Side-chain substitutions in a minibinder against thioredoxin

The starting design was a 94-residue helical minibinder modelled against thioredoxin, a small redox protein.

Target sequence: MFELDKDTFETEVLQGTGYVLVDFWSEGCEPCKALMPDIQEMEKTYGEQVRFTKLDTTKARRLAIKEKVLGLPTIAIYKDGQKIDELTKEDATAANVEAMVKKYI

Starting binder sequence: SRIMRELRITKNKLIKYRKEYRKLVEEWQRTGSKKVYKKIKKLMKILKKLLKRALRLMHGKEHEEEDDKEFMIVDQIEDPEDMLLLVEVVIELA

Folding the sequences together gives this model.
């Protein structure tokens, strides 16, 4: 999974084309870390159709605020630089994320 | 409903404190005053509590559960301008 920072989020997500999944996480978020392996497994199946990325919110606090990511985990889908869907907190289950990914492909 | 009423009360408090906070941040930006910065830091503590309450209510949670880390992004904010942005975003969402 491609690791973003505040600069590469701009180039790879906001200025990017196609579908990009962003996994917003932090080290202190145990549900985030528990979900990560499932997202990594989904990349093997859907990675040619959706670009899978992750962003550590502790290193990009203002970016998280600007993207309205105020709870963790947050798994968002961007298309052509626009956030078109997201799952936050208890809604961000492996089953729900897979369903969200499949909705757009 | 009870959750919606509490959210409206919390939102109104955020709007009131945003006005005071914005004035302090603008004054600090012009002057660099340490006295003004201390006032900003005090108000930040109040804002963090209100922000977390608003976010919990928007997720249907009336009960206070300290340190569950659901909104740790709020606690991570230390920059006065980032706090103002966060307050603006939460007011918009509520």
């Amino acid at each position: 999974m491609f690791e973003l920072d505040k600069d590469t989020f701009e180039t790879e997500v906001l200025q990017g084309t196609g579908y990009v999944l962003v996994d917003f996480w932090s080290e202190g978020c145990e549900p985030c870390k528990a979900l990560m392996p499932d997202i990594q497994e989904m990349e093997k199946t859907y990675g040619e159709q959706v670009r899978f990325t992750k962003l550590d919110t502790t290193k990009a606090r203002r970016l998280a605020i600007k993207e309205k990511v105020l709870g963790l985990p947050t798994i968002a889908i961007y298309k052509d630089g626009q956030k078109i869907d997201e799952l936050t907190k208890e809604d961000a289950t492996a089953a729900n994320v897979e369903a969200m990914v499949k909705k757009y492909i | 409903s009870r959750i919606m009423r509490e959210l409206r009360i919390t939102k109104n408090k955020l709007i009131k404190y945003r006005k005071e906070y914005r004035k302090l941040v603008e004054e600090w930006q012009r002057t660099g005053s340490k006295k003004v910065y201390k006032k900003i830091k005090k108000l930040m503590k109040i804002l963090k509590k209100l922000l977390k309450r608003a976010l919990r209510l928007m997720h249907g949670k009336e009960h206070e559960e300290e340190d569950d880390k659901e909104f740790m992004i709020v606690d991570q904010i230390e920059d006065p301008e980032d706090m103002l942005l966060l307050v603006e975003v939460v007011i918009e969402l509520a």

Every verdict on binding came from a predicted interface score, and the structures were likewise computed rather than measured.

The binder's third helix lay along the target's loops, with binder E70 and F71 against target K89, and binder M72 and I73 against target L72. Its fourth helix covered target I65 using binder L85, L86 and V89, flanked by salt bridges from binder D82 to target R62 and binder E92 to target K68. Each round was built on, and compared with, the best design so far, called the template.

1. F71A/D82E/L85K was predicted to weaken binding greatly. In the template, binder F71 lay against target G71 and K89, binder D82 paired with target R62, and binder L85 covered target I65 and K66. The variant could not be placed reliably. Losing nonpolar packing and adding lysine beside a positive patch may both have hurt.

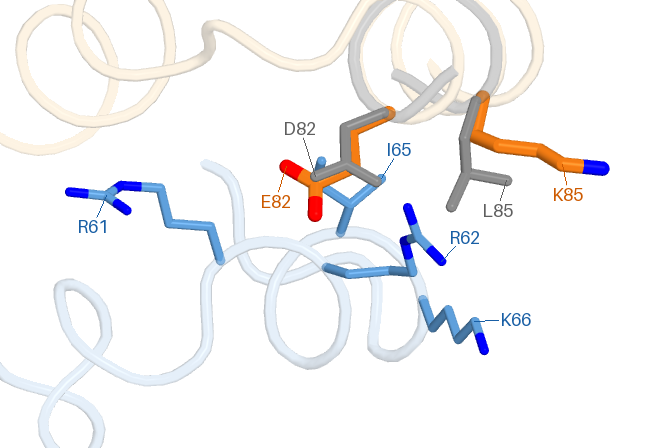
L85K and D82E laid onto the earlier pose, with old side chains gray, new ones orange, and target R61, R62, I65 and K66 blue. Throughout, dashed lines are the polar contacts of just the one model drawn; the text follows the consensus of the predictions, so the two can differ.

2. I77V left predicted affinity about the same. This binder loop residue had rested on target R61 and I65, whereas valine only grazed I65, suggesting that the extra packing mattered little. The template kept isoleucine.

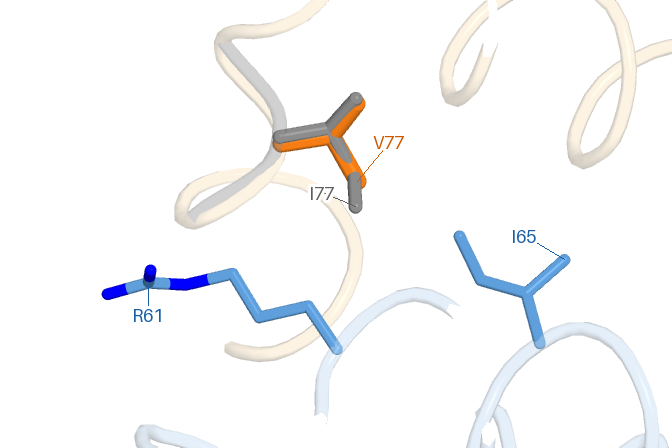
I77V beside target R61 and I65.

3. K61H/D82Y/L86M came out far behind in the prediction. Binder K61 had only skimmed target E90, but binder D82 had paired with target R62, and binder L86 had covered target I65 and L70. With no dependable docked structure, the loss could not be assigned to any one substitution.

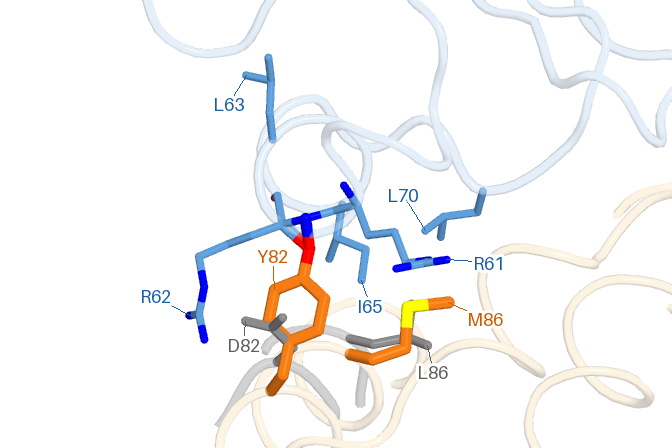
D82Y and L86M near target R62, I65 and L70.

4. E92N made no real difference by the score and was not kept. The fourth helix lost its salt bridge to target K68, and binder H59 came off target K89, so both contacts seemed dispensable here.

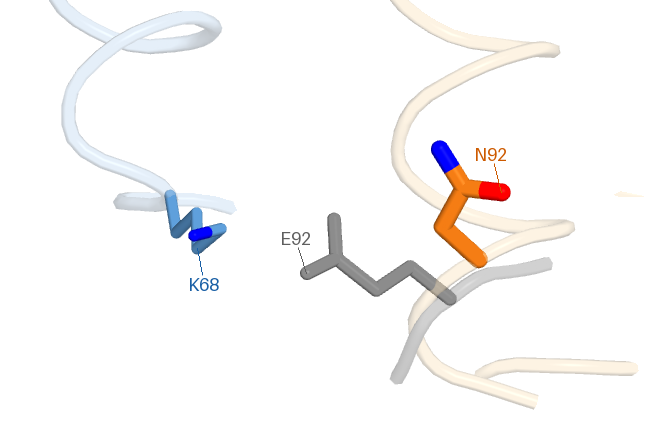
E92N beside target K68.

5. E81Q finished about level in the prediction. Both side chains merely brushed target R62 from the fourth helix, so the charge probably contributed little. The template stayed unchanged.

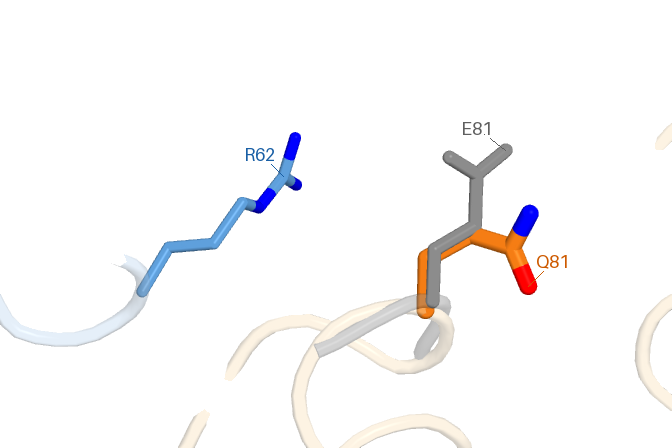
E81Q beside target R62.

6. With K69N, expected affinity hardly moved. The lysine, on the third helix, had no lasting target contact. Asparagine just reached target G28, while binder I73 lost its packing on target V69. Lysine was retained.

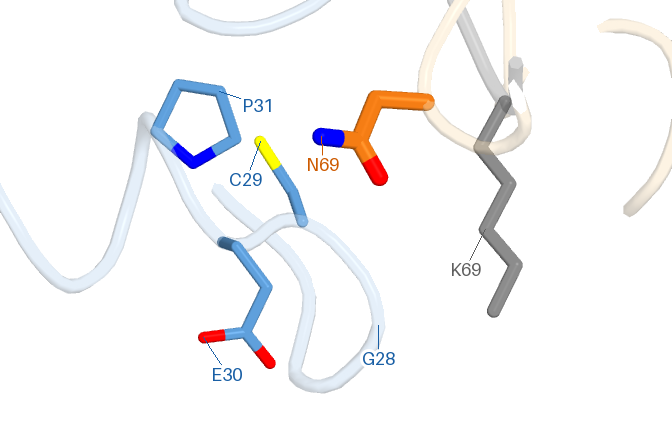
K69N near target G28, C29, E30 and P31.

7. F71Q/M72S/L93D was expected to reduce affinity sharply. Binder F71 had packed against target G71 and K89, and binder M72 against target G28 and L72, while binder L93 lightly touched target K68 and L70. No trustworthy pose emerged, plausibly because these nonpolar side chains all became polar at once.

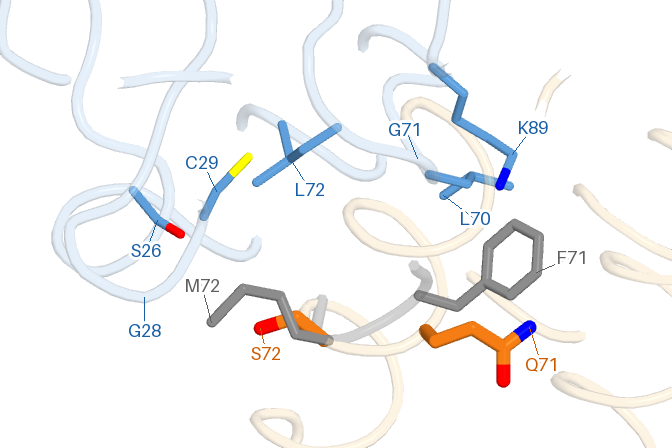
M72S and F71Q laid onto the earlier pose, near target G28, G71, L72 and K89.

8. E70Y was predicted to strengthen binding and became the template. On the third helix, glutamate had paired with target K89 but sat near the like charge of target E90. Tyrosine packed against target P73, K89 and E90, and its backbone hydrogen-bonded to that of target L72. Hydrogen bonds also appeared from binder H59 to target E90 and binder Q76 to target S26, although binder E92 lost its salt bridge. Broader packing and less repulsion probably outweighed the lost ion pairs.

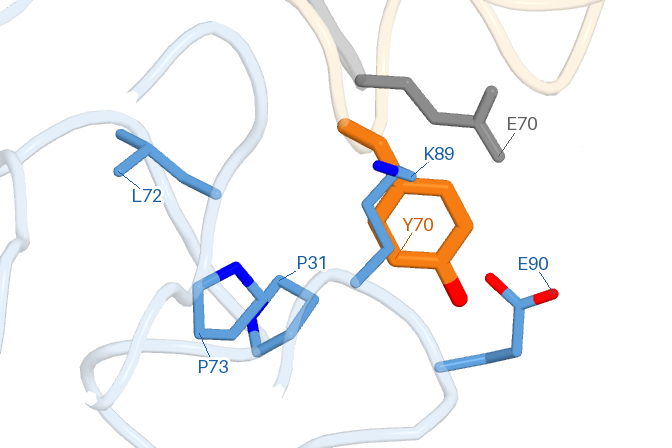
E70Y among target P31, L72, P73, K89 and E90.

9. K61L/I73R/D82A was inferior by the score. Salt bridges from binder K61 to target E90 and binder D82 to target R62 disappeared. Binder I73 had nestled among target T57, V69, L70 and L72, a largely nonpolar site likely unsuited to arginine, which only grazed target G28. The binder shifted and its E81 paired with target R62, perhaps compensating in part.

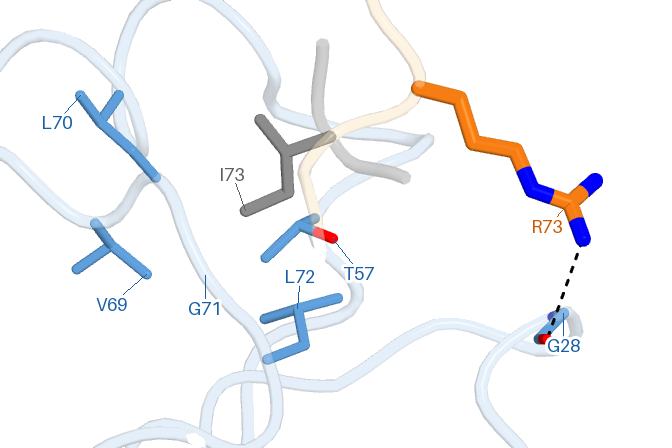
I73R with target G28, T57, V69, L70 and L72.

10. D82P was expected to give a much weaker binder. Aspartate had formed a salt bridge with target R62, and the variant had no reliable placement. Since the alanine-containing variant of round 9 still docked, proline may also have disturbed the fourth helix, as it lacks a backbone NH.

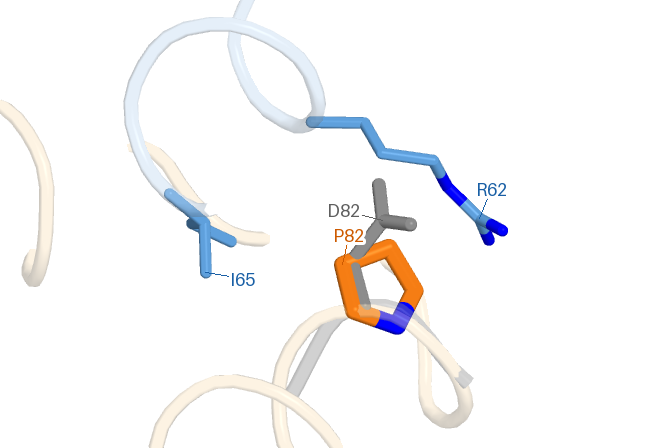
D82P laid onto the earlier pose, beside target R62 and I65.

11. E6L/F71Y/M72I came out ahead in the prediction, and all three were carried forward. Binder Y71 kept the ring's packing on target G71 and K89 and added a hydrogen bond to that lysine. Binder I72 held target G28 but not C29, and binder position 6 had no steady target contact either way. Elsewhere, packing grew at target K66 and K68 and receded at T58 and I65. The hydrogen bond was a plausible contributor, but no variant isolated it.

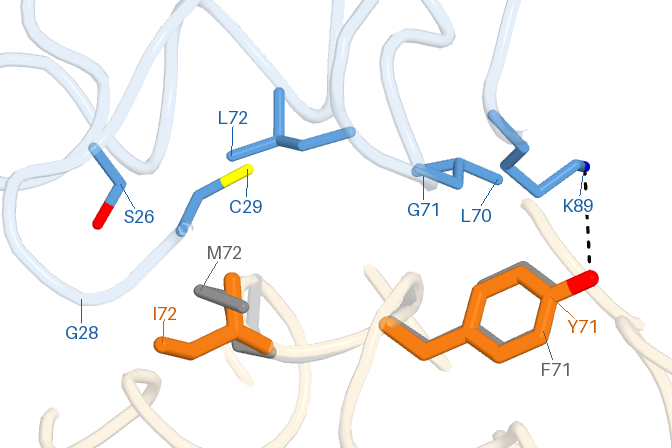
M72I and F71Y near target G28, C29, G71 and K89.

12. L86V was predicted to weaken binding. Valine still met target I65 and also reached target L70, so its own contacts did not explain the result. The cost may have been indirect: binder Q76 and I77 lost contacts with target R61, as did binder L85 with target R62, although others formed.

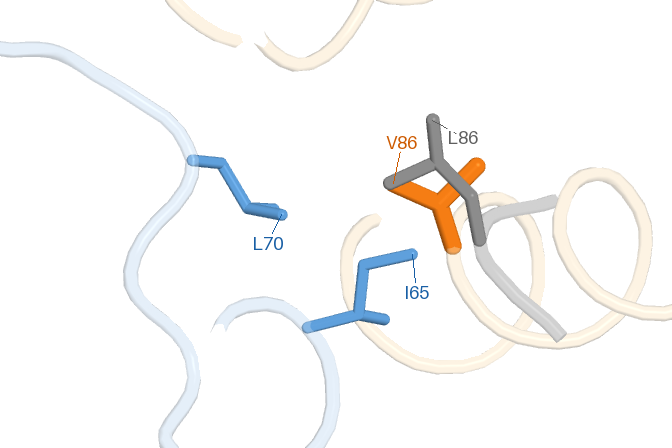
L86V beside target I65 and L70.

13. L85N fell far behind in the prediction. Leucine had spanned target R62, I65 and K66, whereas asparagine scarcely reached I65, and binder V89 lost that residue too. A short polar group was probably a poor match for isoleucine and the hydrocarbon stems of arginine and lysine.

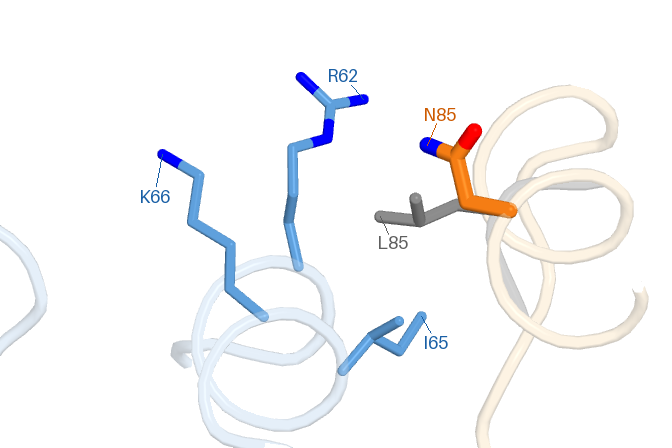
L85N against target R62, I65 and K66.

14. Q76E was expected to enhance affinity and joined the template. Glutamate kept the hydrogen bond to target S26 and the backbone-mediated one to target R61. Nearby, binder Y70 gained packing on target P73, and binder I72 on target C29. A negative charge near the target's arginines may have helped seat the third helix, though no new salt bridge appeared.

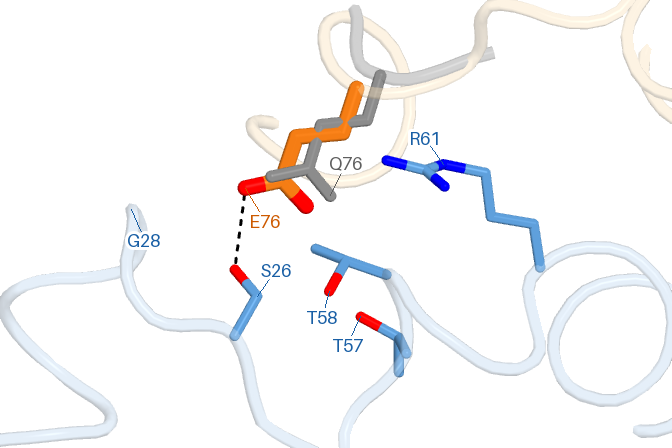
Q76E among target S26, T57, T58 and R61.

15. V89F was markedly inferior by the score. Valine had sat on target I65, while phenylalanine lay against target K68 and L70 instead. Binder L93 lost target K68, and binder I77 lost target R61. The ring was probably too bulky for valine's place on the fourth helix.

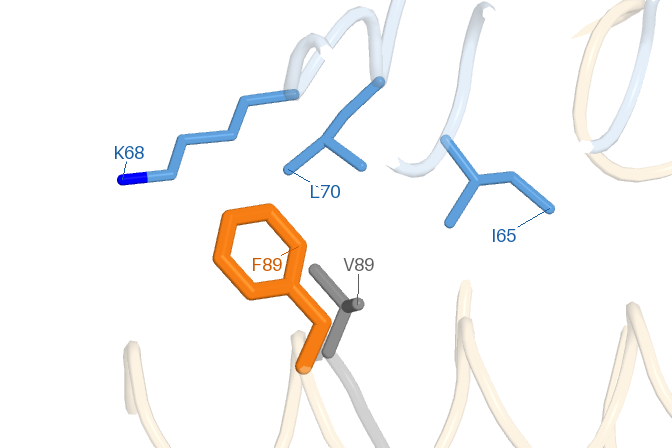
V89F near target I65, K68 and L70.

16. I73F/E76Q/I77T was expected to be a far weaker binder. Binder F73 left target V69, L70 and L72 for the helical residues R61, A64 and I65. Binder Q76 lacked glutamate's hydrogen bonds, while binder T77 still rested on target R61. Glutamine had made those bonds in earlier templates, so the ring may have upset the fit, but its effect was not isolated.

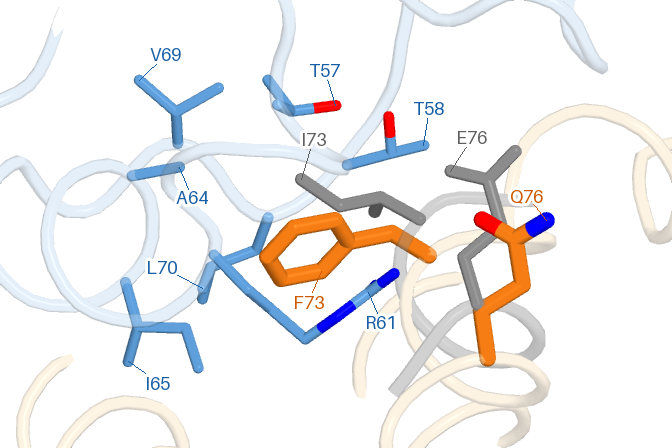
I73F and E76Q with target T57, R61, A64, I65, V69 and L70.

17. Y70E, a return to the starting residue, was predicted to weaken binding greatly. Glutamate kept the backbone hydrogen bond to target L72 and packing on target K89, but lost packing on target P31, P73 and E90 and again brought like charges together. Because the backbone bond survived, tyrosine's advantage probably lay in its broad, uncharged side chain.

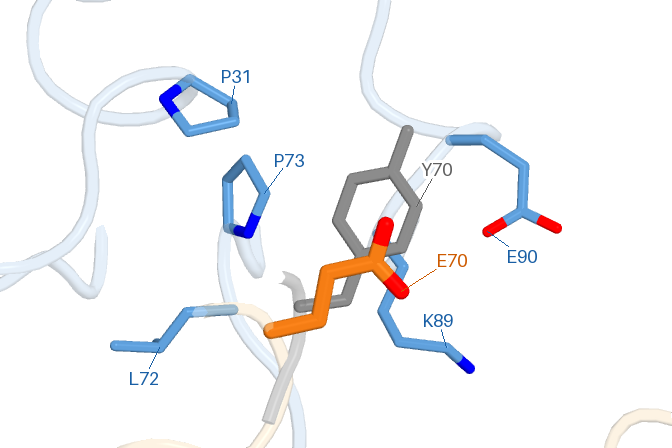
Y70E among target P31, L72, P73, K89 and E90.

The best design overall was the template from round 14, carrying E6L/E70Y/F71Y/M72I/Q76E. It came out far ahead of the start in the prediction, with a confidently modelled interface.

Final binder sequence: SRIMRLLRITKNKLIKYRKEYRKLVEEWQRTGSKKVYKKIKKLMKILKKLLKRALRLMHGKEHEEEDDKYYIIVDEIEDPEDMLLLVEVVIELA

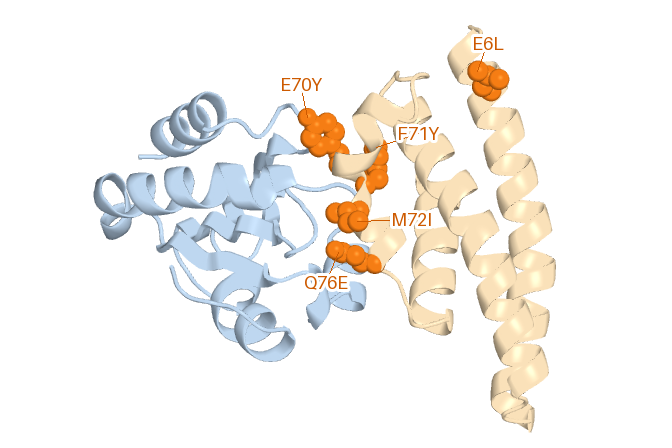
The final complex, with the target pale blue, the binder pale orange and side chains that differ from the start as orange spheres.

Against thioredoxin's loops, the predictions favored tyrosine at binder position 70, covering target P31, P73, K89 and E90. Isoleucine at binder position 73 fitted among target T57, V69, L70 and L72, and glutamate at binder position 76 linked target S26 and R61. Binder Y71 and I72 were favored as part of a group, so their separate worth remained unknown.

Against the target's helix, the predictions favored aliphatic side chains around target I65, namely binder L85, L86 and V89, with binder D82 facing target R62. Binder positions 69, 77, 81 and 92 tolerated the single substitutions tried. The computed results argued against glutamate at binder position 70, proline at 82, a polar residue at 85, a shorter one at 86 and a bulky ring at 89, and less certainly against arginine or phenylalanine at 73.